Shaping a minibinder for an FBD domain-containing protein

The target is an FBD domain-containing protein from the plant order Ericales, or possibly one domain of it: MVPIFVSLLYWQKLKIFEARISPDVGCLVISQLADWCKNMTEIRLHGSVLMEREVTCLVEGLSGLKILDVCESTLSCAALGIMLDGRLKCVREINVLHCKFVGNNGEDARADYLDFRVFRDEMLEKACGMKSLKKFVHCLEGTCLHCKNRSSENK

The starting design is a 69-residue minibinder: MTLDEARALGESEAAAIRAAYAEDGRPVVHVEPPRRNARGLVVLLVTYRPNADEDEDDDEVQRYRAVFD

Folding the sequences together gives this model.
Amino acid sequence: MVPIFVSLLYWQKLKIFEARISPDVGCLVISQLADWCKNMTEIRLHGSVLMEREVTCLVEGLSGLKILDVCESTLSCAALGIMLDGRLKCVREINVLHCKFVGNNGEDARADYLDFRVFRDEMLEKACGMKSLKKFVHCLEGTCLHCKNRSSENK
Amino acid sequence: MTLDEARALGESEAAAIRAAYAEDGRPVVHVEPPRRNARGLVVLLVTYRPNADEDEDDDEVQRYRAVFD
């Protein structure tokens, strides 16, 4: 993925950015946004792959975000923990609906029901502890039919 | 941001994408004419394929949408 931003003078007015990113270049793209787009309030990274490194860049560099929407993405379990650790002090909405969560070994976190329930309960507790967060959109409770169908599609 | 500024930005982005992928093949970049949304914010949509010589695989089409104050 090539750098998206060429003329940084105008990108300072960026309010909303929507794209699909991959881990190959994700931290670079997020770092460029953080360096140049200080007034951004909303980011939508639908269908992206976001691991600890990408999300760390996001929470450290874009701490003024009000809306973080990563629905239908692949996230590491630790990456969700980082989104919810309180560094996004202005965030009002986080959307992780229909995300595939992967553990340290790359395996689907939903495959182990006991471990996933522990993870879910921890994330819900972290979200409740975030005073600015008004809306946490997710499908962590129970079996999600959409996520189950995605697994049978092998992606 | 004015629509003229957004058009200039889109043209600059398209040129940069073409230059970045020039060694990979024949990049194709489309920038929709900028317009204002219902809230008066300027919307820029960029769609590109790094190499037009490859088959019509939608997974290789890249898009971003940027909305400016």

The site lies at the target's N-terminus, where a short helix leads through a loop bearing Trp11 into a strand running from Lys15 to Arg20. The binder lays its first helix against the target's helix and pairs its fourth strand with the target's strand. All structures and effects on binding described here come from computer prediction, not from laboratory measurement. Each mutant carries two substitutions in the binder and is compared with the current lead, the best design up to that point.

We begin with Glu5 to Gln and Glu13 to Ala, both in the binder's first helix. Glu5 rests against target Tyr10, while Glu13 touches target Val6 and Trp11 and hydrogen-bonds to the Val6 backbone. This mutant is expected to be a weaker binder. Gln5 adds a hydrogen bond to Tyr10, but Ala13 only grazes target Pro3. Alanine is probably too short to bridge the gap between the helices.

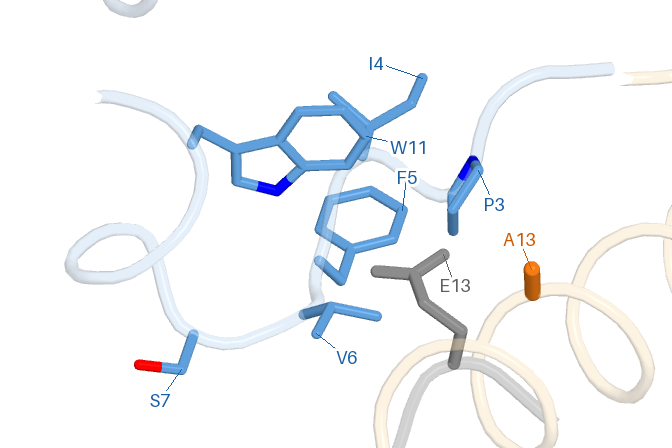
Glu13 to Ala near target Pro3, Val6 and Trp11, with the old side chain in gray, the new one in orange and target residues in blue. The close-ups each come from a single predicted structure, whose polar contacts are dashed; the discussion ignores those that don't recur across predictions.

Next come Met1 to Asp and Arg65 to Gln. Met1 touches target Tyr10, and Arg65, in the pairing strand, forms a backbone hydrogen bond and a salt bridge with target Glu18. By the score, the mutant is far inferior, and it has no reliable placement on the target. Glutamine cannot form that salt bridge, a plausible cause, though the new charge at position 1 may contribute.

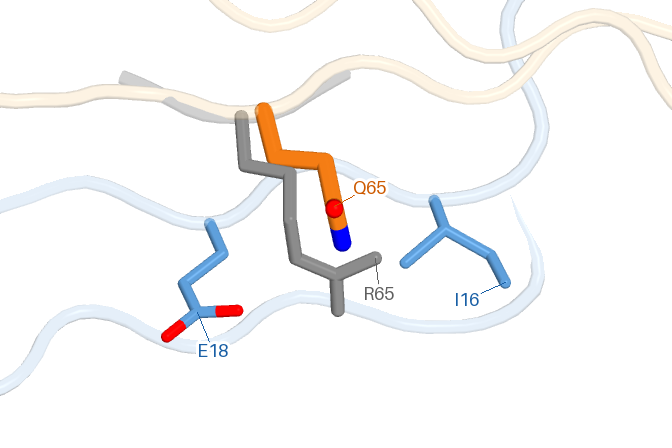
Arg65 to Gln beside target Ile16 and Glu18.

Now take Tyr21 to Ile with Phe68 to Glu. Tyr21, in the helix, contacts target Val2, and Phe68 nestles against target Trp11, Lys13 and Leu14. We expect a much weaker binder, with no clear binding arrangement. Burying a carboxylate against tryptophan and leucine is costly, so Glu68 is the likelier culprit.

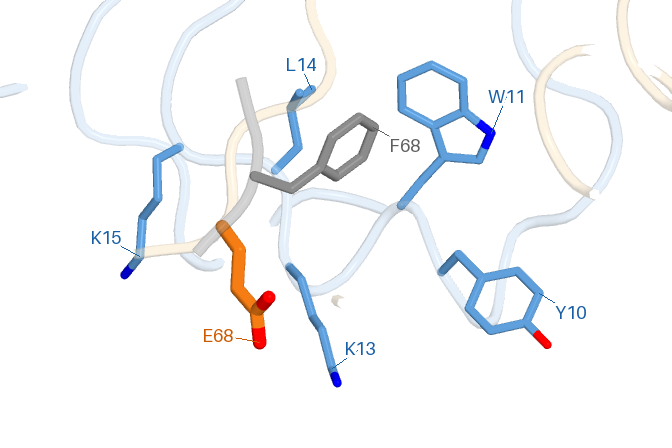
Phe68 to Glu, laid onto the earlier design's pose, with target Trp11, Lys13 and Leu14.

The following mutant combines Glu13 to His with Gln62 to Val. Glu13 meets target Val6 and Trp11, while Gln62, in the fourth strand, just brushes target Met1. The pair is superior by the score and becomes the current lead. His13 lies against target Ile4, Ser7 and Trp11 and hydrogen-bonds to Ser7, whereas Val62 makes no lasting contact. A ring that can both pack and hydrogen-bond seems well suited to this partly polar patch, although neither substitution is tested alone.

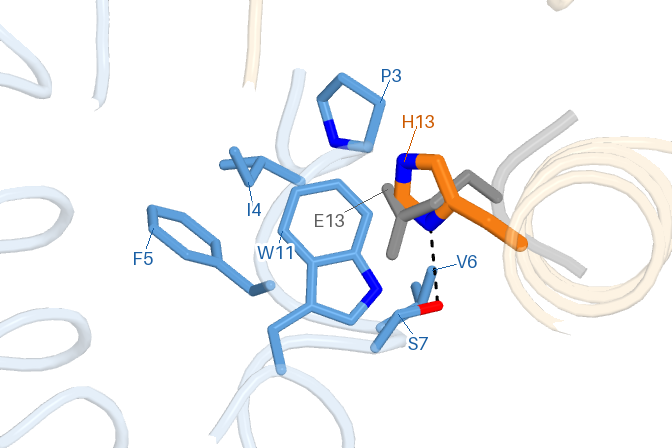
Glu13 to His among target Ile4, Val6, Ser7 and Trp11.

Then we have Tyr48 to Asn and Val67 to Met. Tyr48, in the third strand, is at the fringe of target Pro3. Val67 makes backbone hydrogen bonds with target Lys15 and Ile16 and leans on the Ile16 side chain. The result is far inferior by the score, and the complex is too uncertain to read. Both substitutions remove residues that favor strands, which may unsettle the binder's sheet.

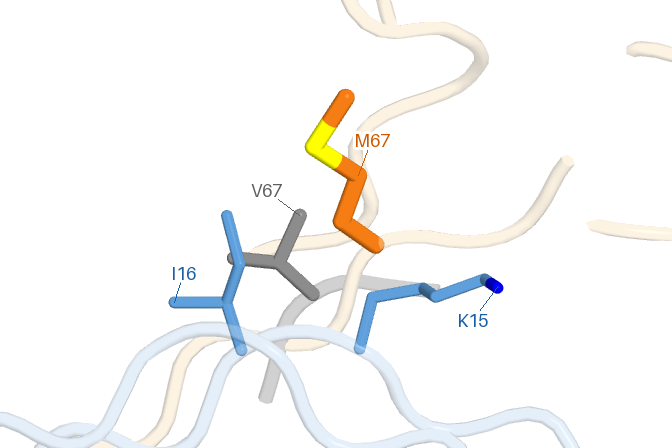
Val67 to Met next to target Lys15 and Ile16.

Consider Leu41 to Asp and Arg63 to Trp, both in strands. Leu41 skims target Lys15, and Arg63 skims target Glu18, Ala19 and Arg20. This one is expected to bind much more weakly. Yet Asp41 gains a salt bridge to Lys15, and Trp63 covers Glu18 through Arg20, adding a backbone hydrogen bond to Arg20. The contacts do not explain the drop.

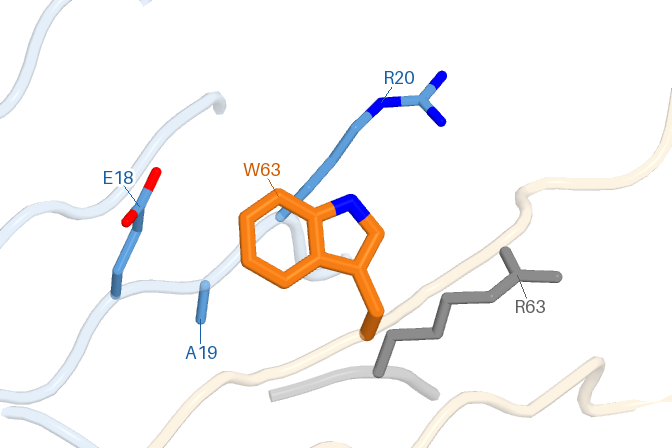
Arg63 to Trp alongside target Glu18, Ala19 and Arg20.

Back in the helix, we try Ala16 to Leu and Asp24 to Arg. Ala16 hardly reaches target Val6 and Ser7, and Asp24 has no regular partner. A stronger binder is expected, so this mutant takes over as the current lead. Leu16 settles against target Pro3 and Val6, while Arg24 stays clear of the target. Binder His13 also reaches Pro3, and binder Leu44 reaches target Trp11. Leucine probably fills a hydrophobic space that alanine left open, though a charge effect from Arg24 is possible.

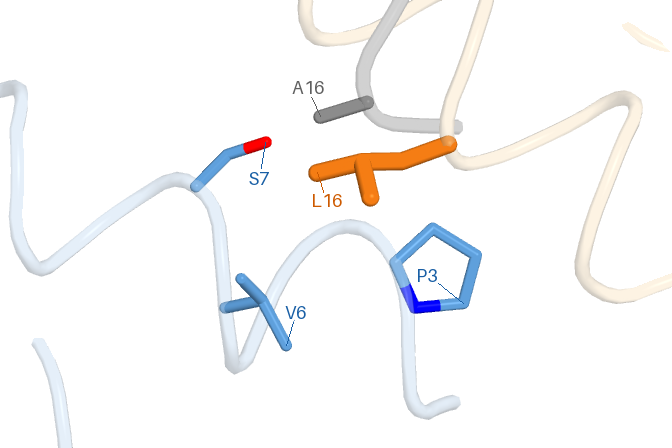
Ala16 to Leu facing target Pro3, Val6 and Ser7.

Leu16 to Gln comes next, with Ile17 to Val. Both original residues touch target Pro3, and Leu16 also touches Val6. The score rates the mutant inferior. Val17 keeps Pro3, but Gln16 turns to hydrogen-bond with target Ser7 and touch Tyr10. That bond apparently does not repay the lost hydrophobic cover.

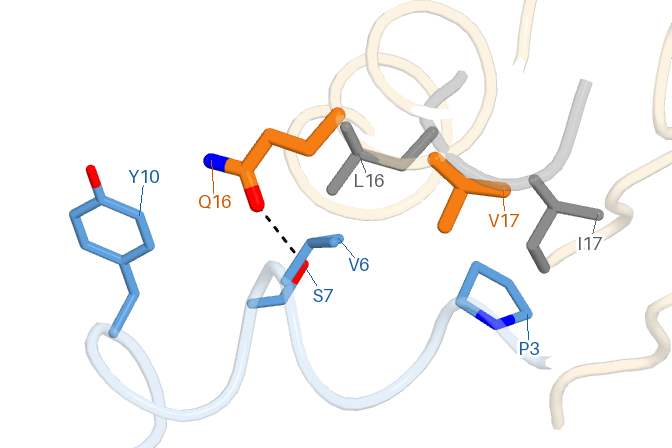
Leu16 to Gln and Ile17 to Val, with target Pro3, Val6, Ser7 and Tyr10.

Another mutant joins Leu16 to Gln with Tyr48 to Phe. Leu16 covers target Pro3 and Val6, and Tyr48 now lightly meets target Met1. It is expected to be a far weaker binder. Gln16 retains only Val6, Phe48 has no stable contact, and binder His13 loses target Pro3 and its hydrogen bond to Ser7. The helix may sit less snugly, and the missing tyrosine hydroxyl could matter too.

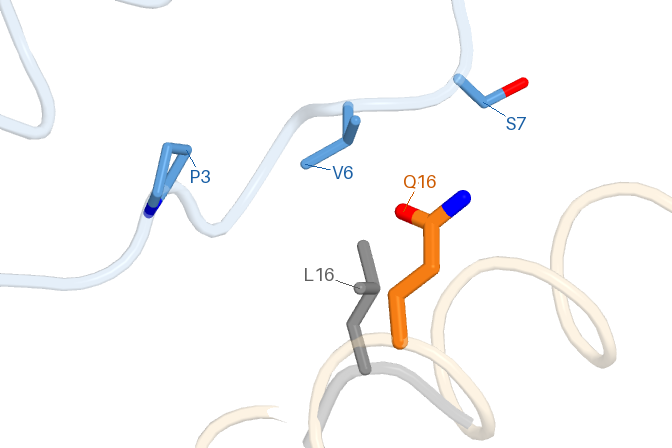
Leu16 to Gln near target Pro3, Val6 and Ser7.

Now we pair Leu16 to Tyr with Tyr64 to Lys. Leu16 sits on target Pro3 and Val6, while Tyr64, in the pairing strand, spans target Ile4, Phe17 and Ala19. This combination is greatly inferior by the score. Tyr16 keeps leucine's partners and adds Ile4, but Lys64 makes only glancing contacts. A flexible, charged chain is probably a poor replacement for a ring on this hydrophobic surface.

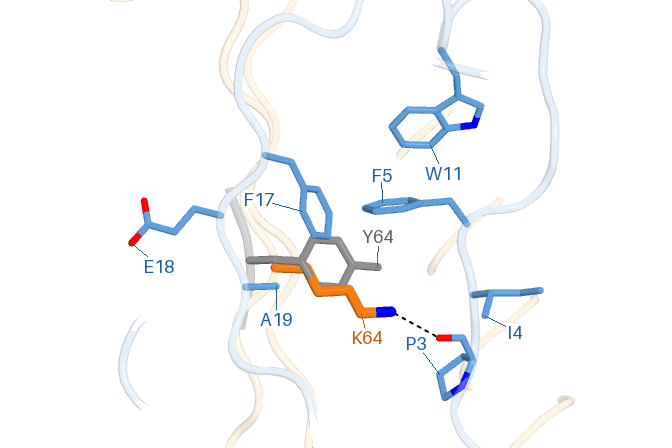
Tyr64 to Lys with target Ile4, Trp11, Phe17 and Ala19.

We turn to Leu16 to Gln with Val61 to Tyr. Leu16 contacts target Pro3 and Val6, whereas Val61 lies in a loop with no consistent partner. Again the expectation is a much weaker binder. Tyr61 finds no partner either. Gln16 shifts to target Ser7 and bonds to its backbone, while binder His13 loses Pro3, Ile4 and its own Ser7 bond. Every mutant carrying Gln16 has given up Pro3 at that position, suggesting that a polar side chain fits poorly here.

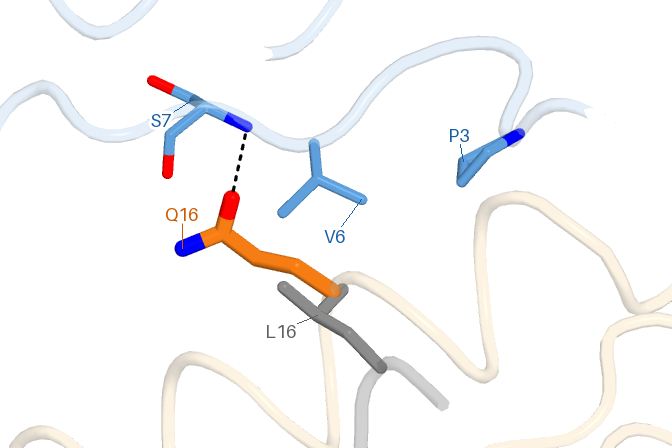
Leu16 to Gln, shown with target Pro3, Val6 and Ser7.

Next are Tyr21 to His and Tyr64 to Leu. Tyr21 now just skirts target Met1 and Pro3, and Tyr64 lies across target Ile4, Phe17 and Ala19. The score places this mutant far below the current lead. His21 remains peripheral. Leu64 touches Trp11 and Phe17 but gives up Ile4 and Ala19, and binder His13 loses target Ser7. With the lysine result, this hints that position 64 needs a ring's breadth as well as hydrophobicity.

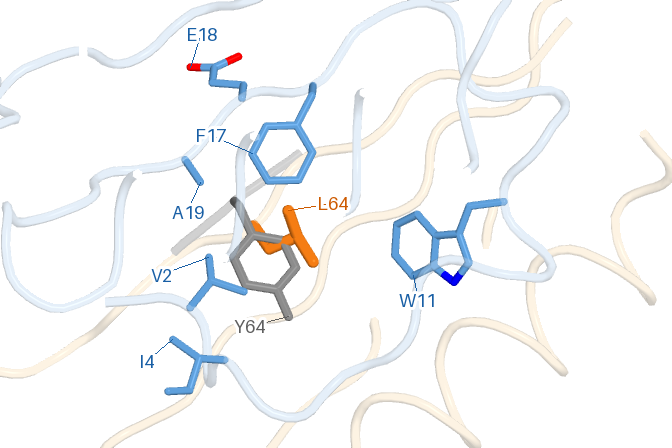
Tyr64 to Leu among target Ile4, Trp11, Phe17 and Ala19.

Then come Leu16 to Tyr and Phe68 to Trp. Leu16 meets target Pro3 and Val6, and Phe68 meets target Trp11, Lys13 and Leu14. Binding is expected to be much weaker. Trp68 keeps the same partners, but Tyr16 moves from Val6 toward target Val2 and Ile4, and binder His13 loses Pro3 and its Ser7 bond. The extra bulk at either position may push the helix out of place.

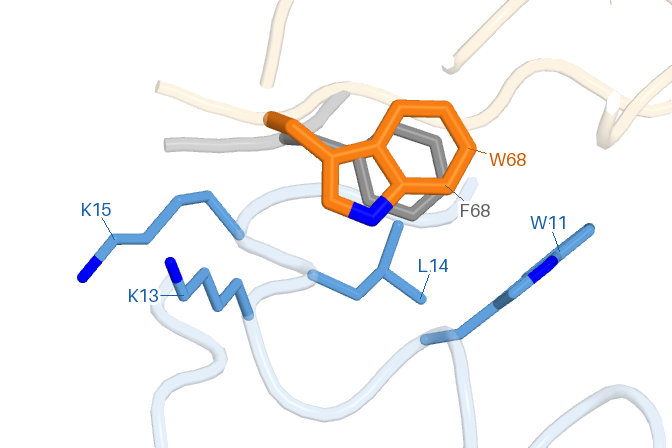
Phe68 to Trp against target Trp11, Lys13 and Leu14.

Now consider Met1 to Phe and Arg65 to Leu. Met1 at this stage touches target Lys13, and Arg65 holds its backbone bond and salt bridge to target Glu18. The mutant is far inferior by the score, and no dependable complex emerges. Like glutamine, leucine removes the charge facing Glu18. That points to the salt bridge, but both mutants also replace Met1, so the causes cannot be separated.

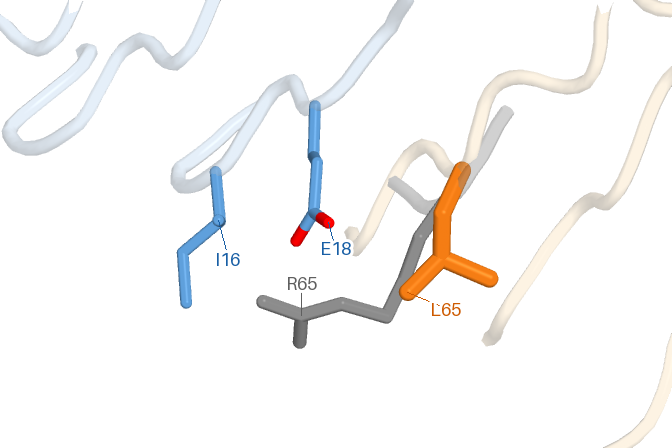
Arg65 to Leu beside target Ile16 and Glu18.

His13 to Met follows, with Val67 to Ala. His13 touches target Pro3, Ile4, Ser7 and Trp11 and hydrogen-bonds to Ser7, while Val67 pairs with target Lys15 and Ile16. A far weaker binder is expected. Ala67 preserves the backbone bonds and the Ile16 contact, but Met13 has no persistent hold on the target. Losing histidine's ring and hydrogen bond seems the main cost, though alanine may also weaken the strand.

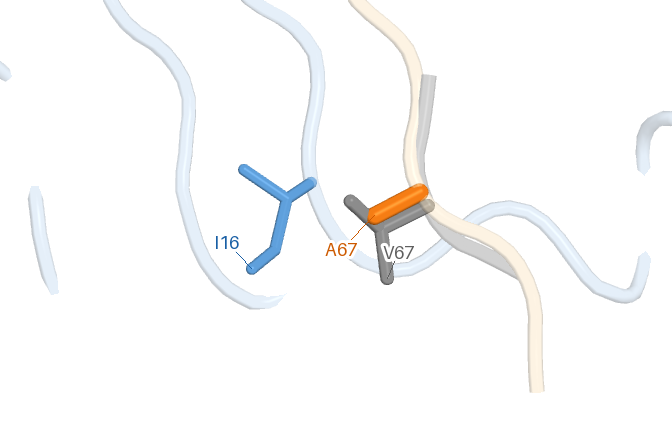
Val67 to Ala next to target Ile16.

We move to Tyr48 to Leu and Ala66 to Ile. Tyr48 grazes target Met1, and Ala66, in the pairing strand, sits against target Trp11. The score marks the mutant as far inferior, and its position on the target is unresolved. Isoleucine may be too large to fit beside Trp11. However, every mutant replacing Tyr48 has fared much worse, so that residue may support the binder's own fold.

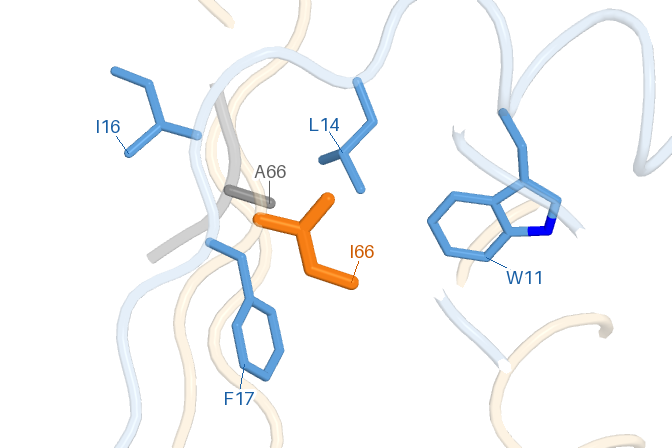
Ala66 to Ile with target Trp11, Leu14, Ile16 and Phe17.

Now take Val46 to Ile, in the third strand, and Val61 to Pro, in the loop before the fourth. Neither valine has a regular contact with the target. This mutant is expected to be a stronger binder and becomes the current lead. Ile46 only brushes target Trp11, Pro61 stays off the interface, and binder Leu44 loses its Trp11 contact. The contacts do not account for the gain, though a fuller core or stiffer loop might.

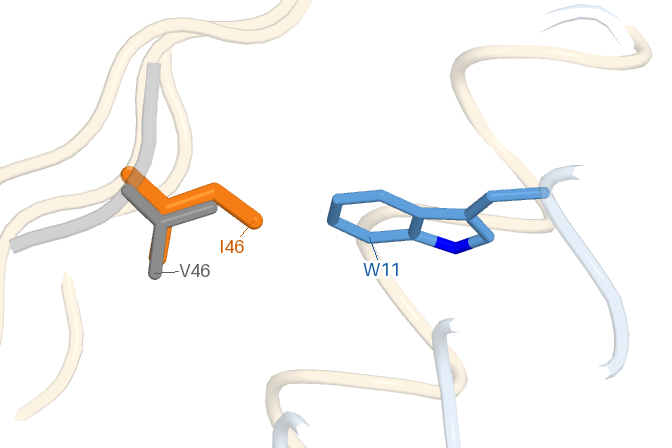
Val46 to Ile near target Trp11.

That mutant is the best overall, far superior to the start by the score, with a confidently predicted interface. It carries Glu13 to His, Ala16 to Leu, Asp24 to Arg, Val46 to Ile, Val61 to Pro and Gln62 to Val.

Its sequence is: MTLDEARALGESHAALIRAAYAERGRPVVHVEPPRRNARGLVVLLITYRPNADEDEDDDEPVRYRAVFD

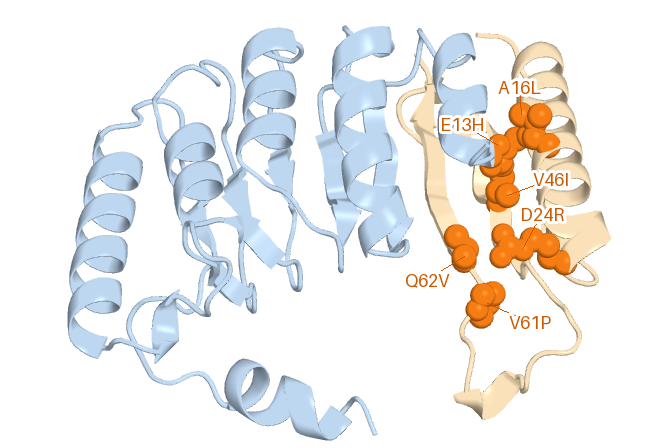
The final complex, with the target in pale blue, the binder in pale orange and side chains that differ from the start as orange spheres.

So what does this target want? With the caution that substitutions always came in pairs, the predictions favor a binder strand, Tyr64 through Asp69, running along the target's Lys13 to Ala19. It should offer a broad aromatic at 64 for target Ile4, Trp11, Phe17 and Ala19, arginine at 65 for Glu18, a small side chain at 66 beside Trp11, valine at 67 against Ile16, and phenylalanine at 68 against Trp11 and Leu14.

On the binder's helix, they favor histidine at 13, packing near target Trp11 and bonding to Ser7, and a medium-sized hydrophobic residue such as leucine at 16, over Pro3 and Val6. Binder Ile17 and Ala20 complete the cover of Pro3, and Leu9 helps enclose Trp11. The predictions discourage charge at 64 or 68, glutamine or tyrosine at 16, added bulk at 66 or 68, and replacing Arg65 or Tyr48. They also warn against trusting a new hydrogen bond that costs hydrophobic packing.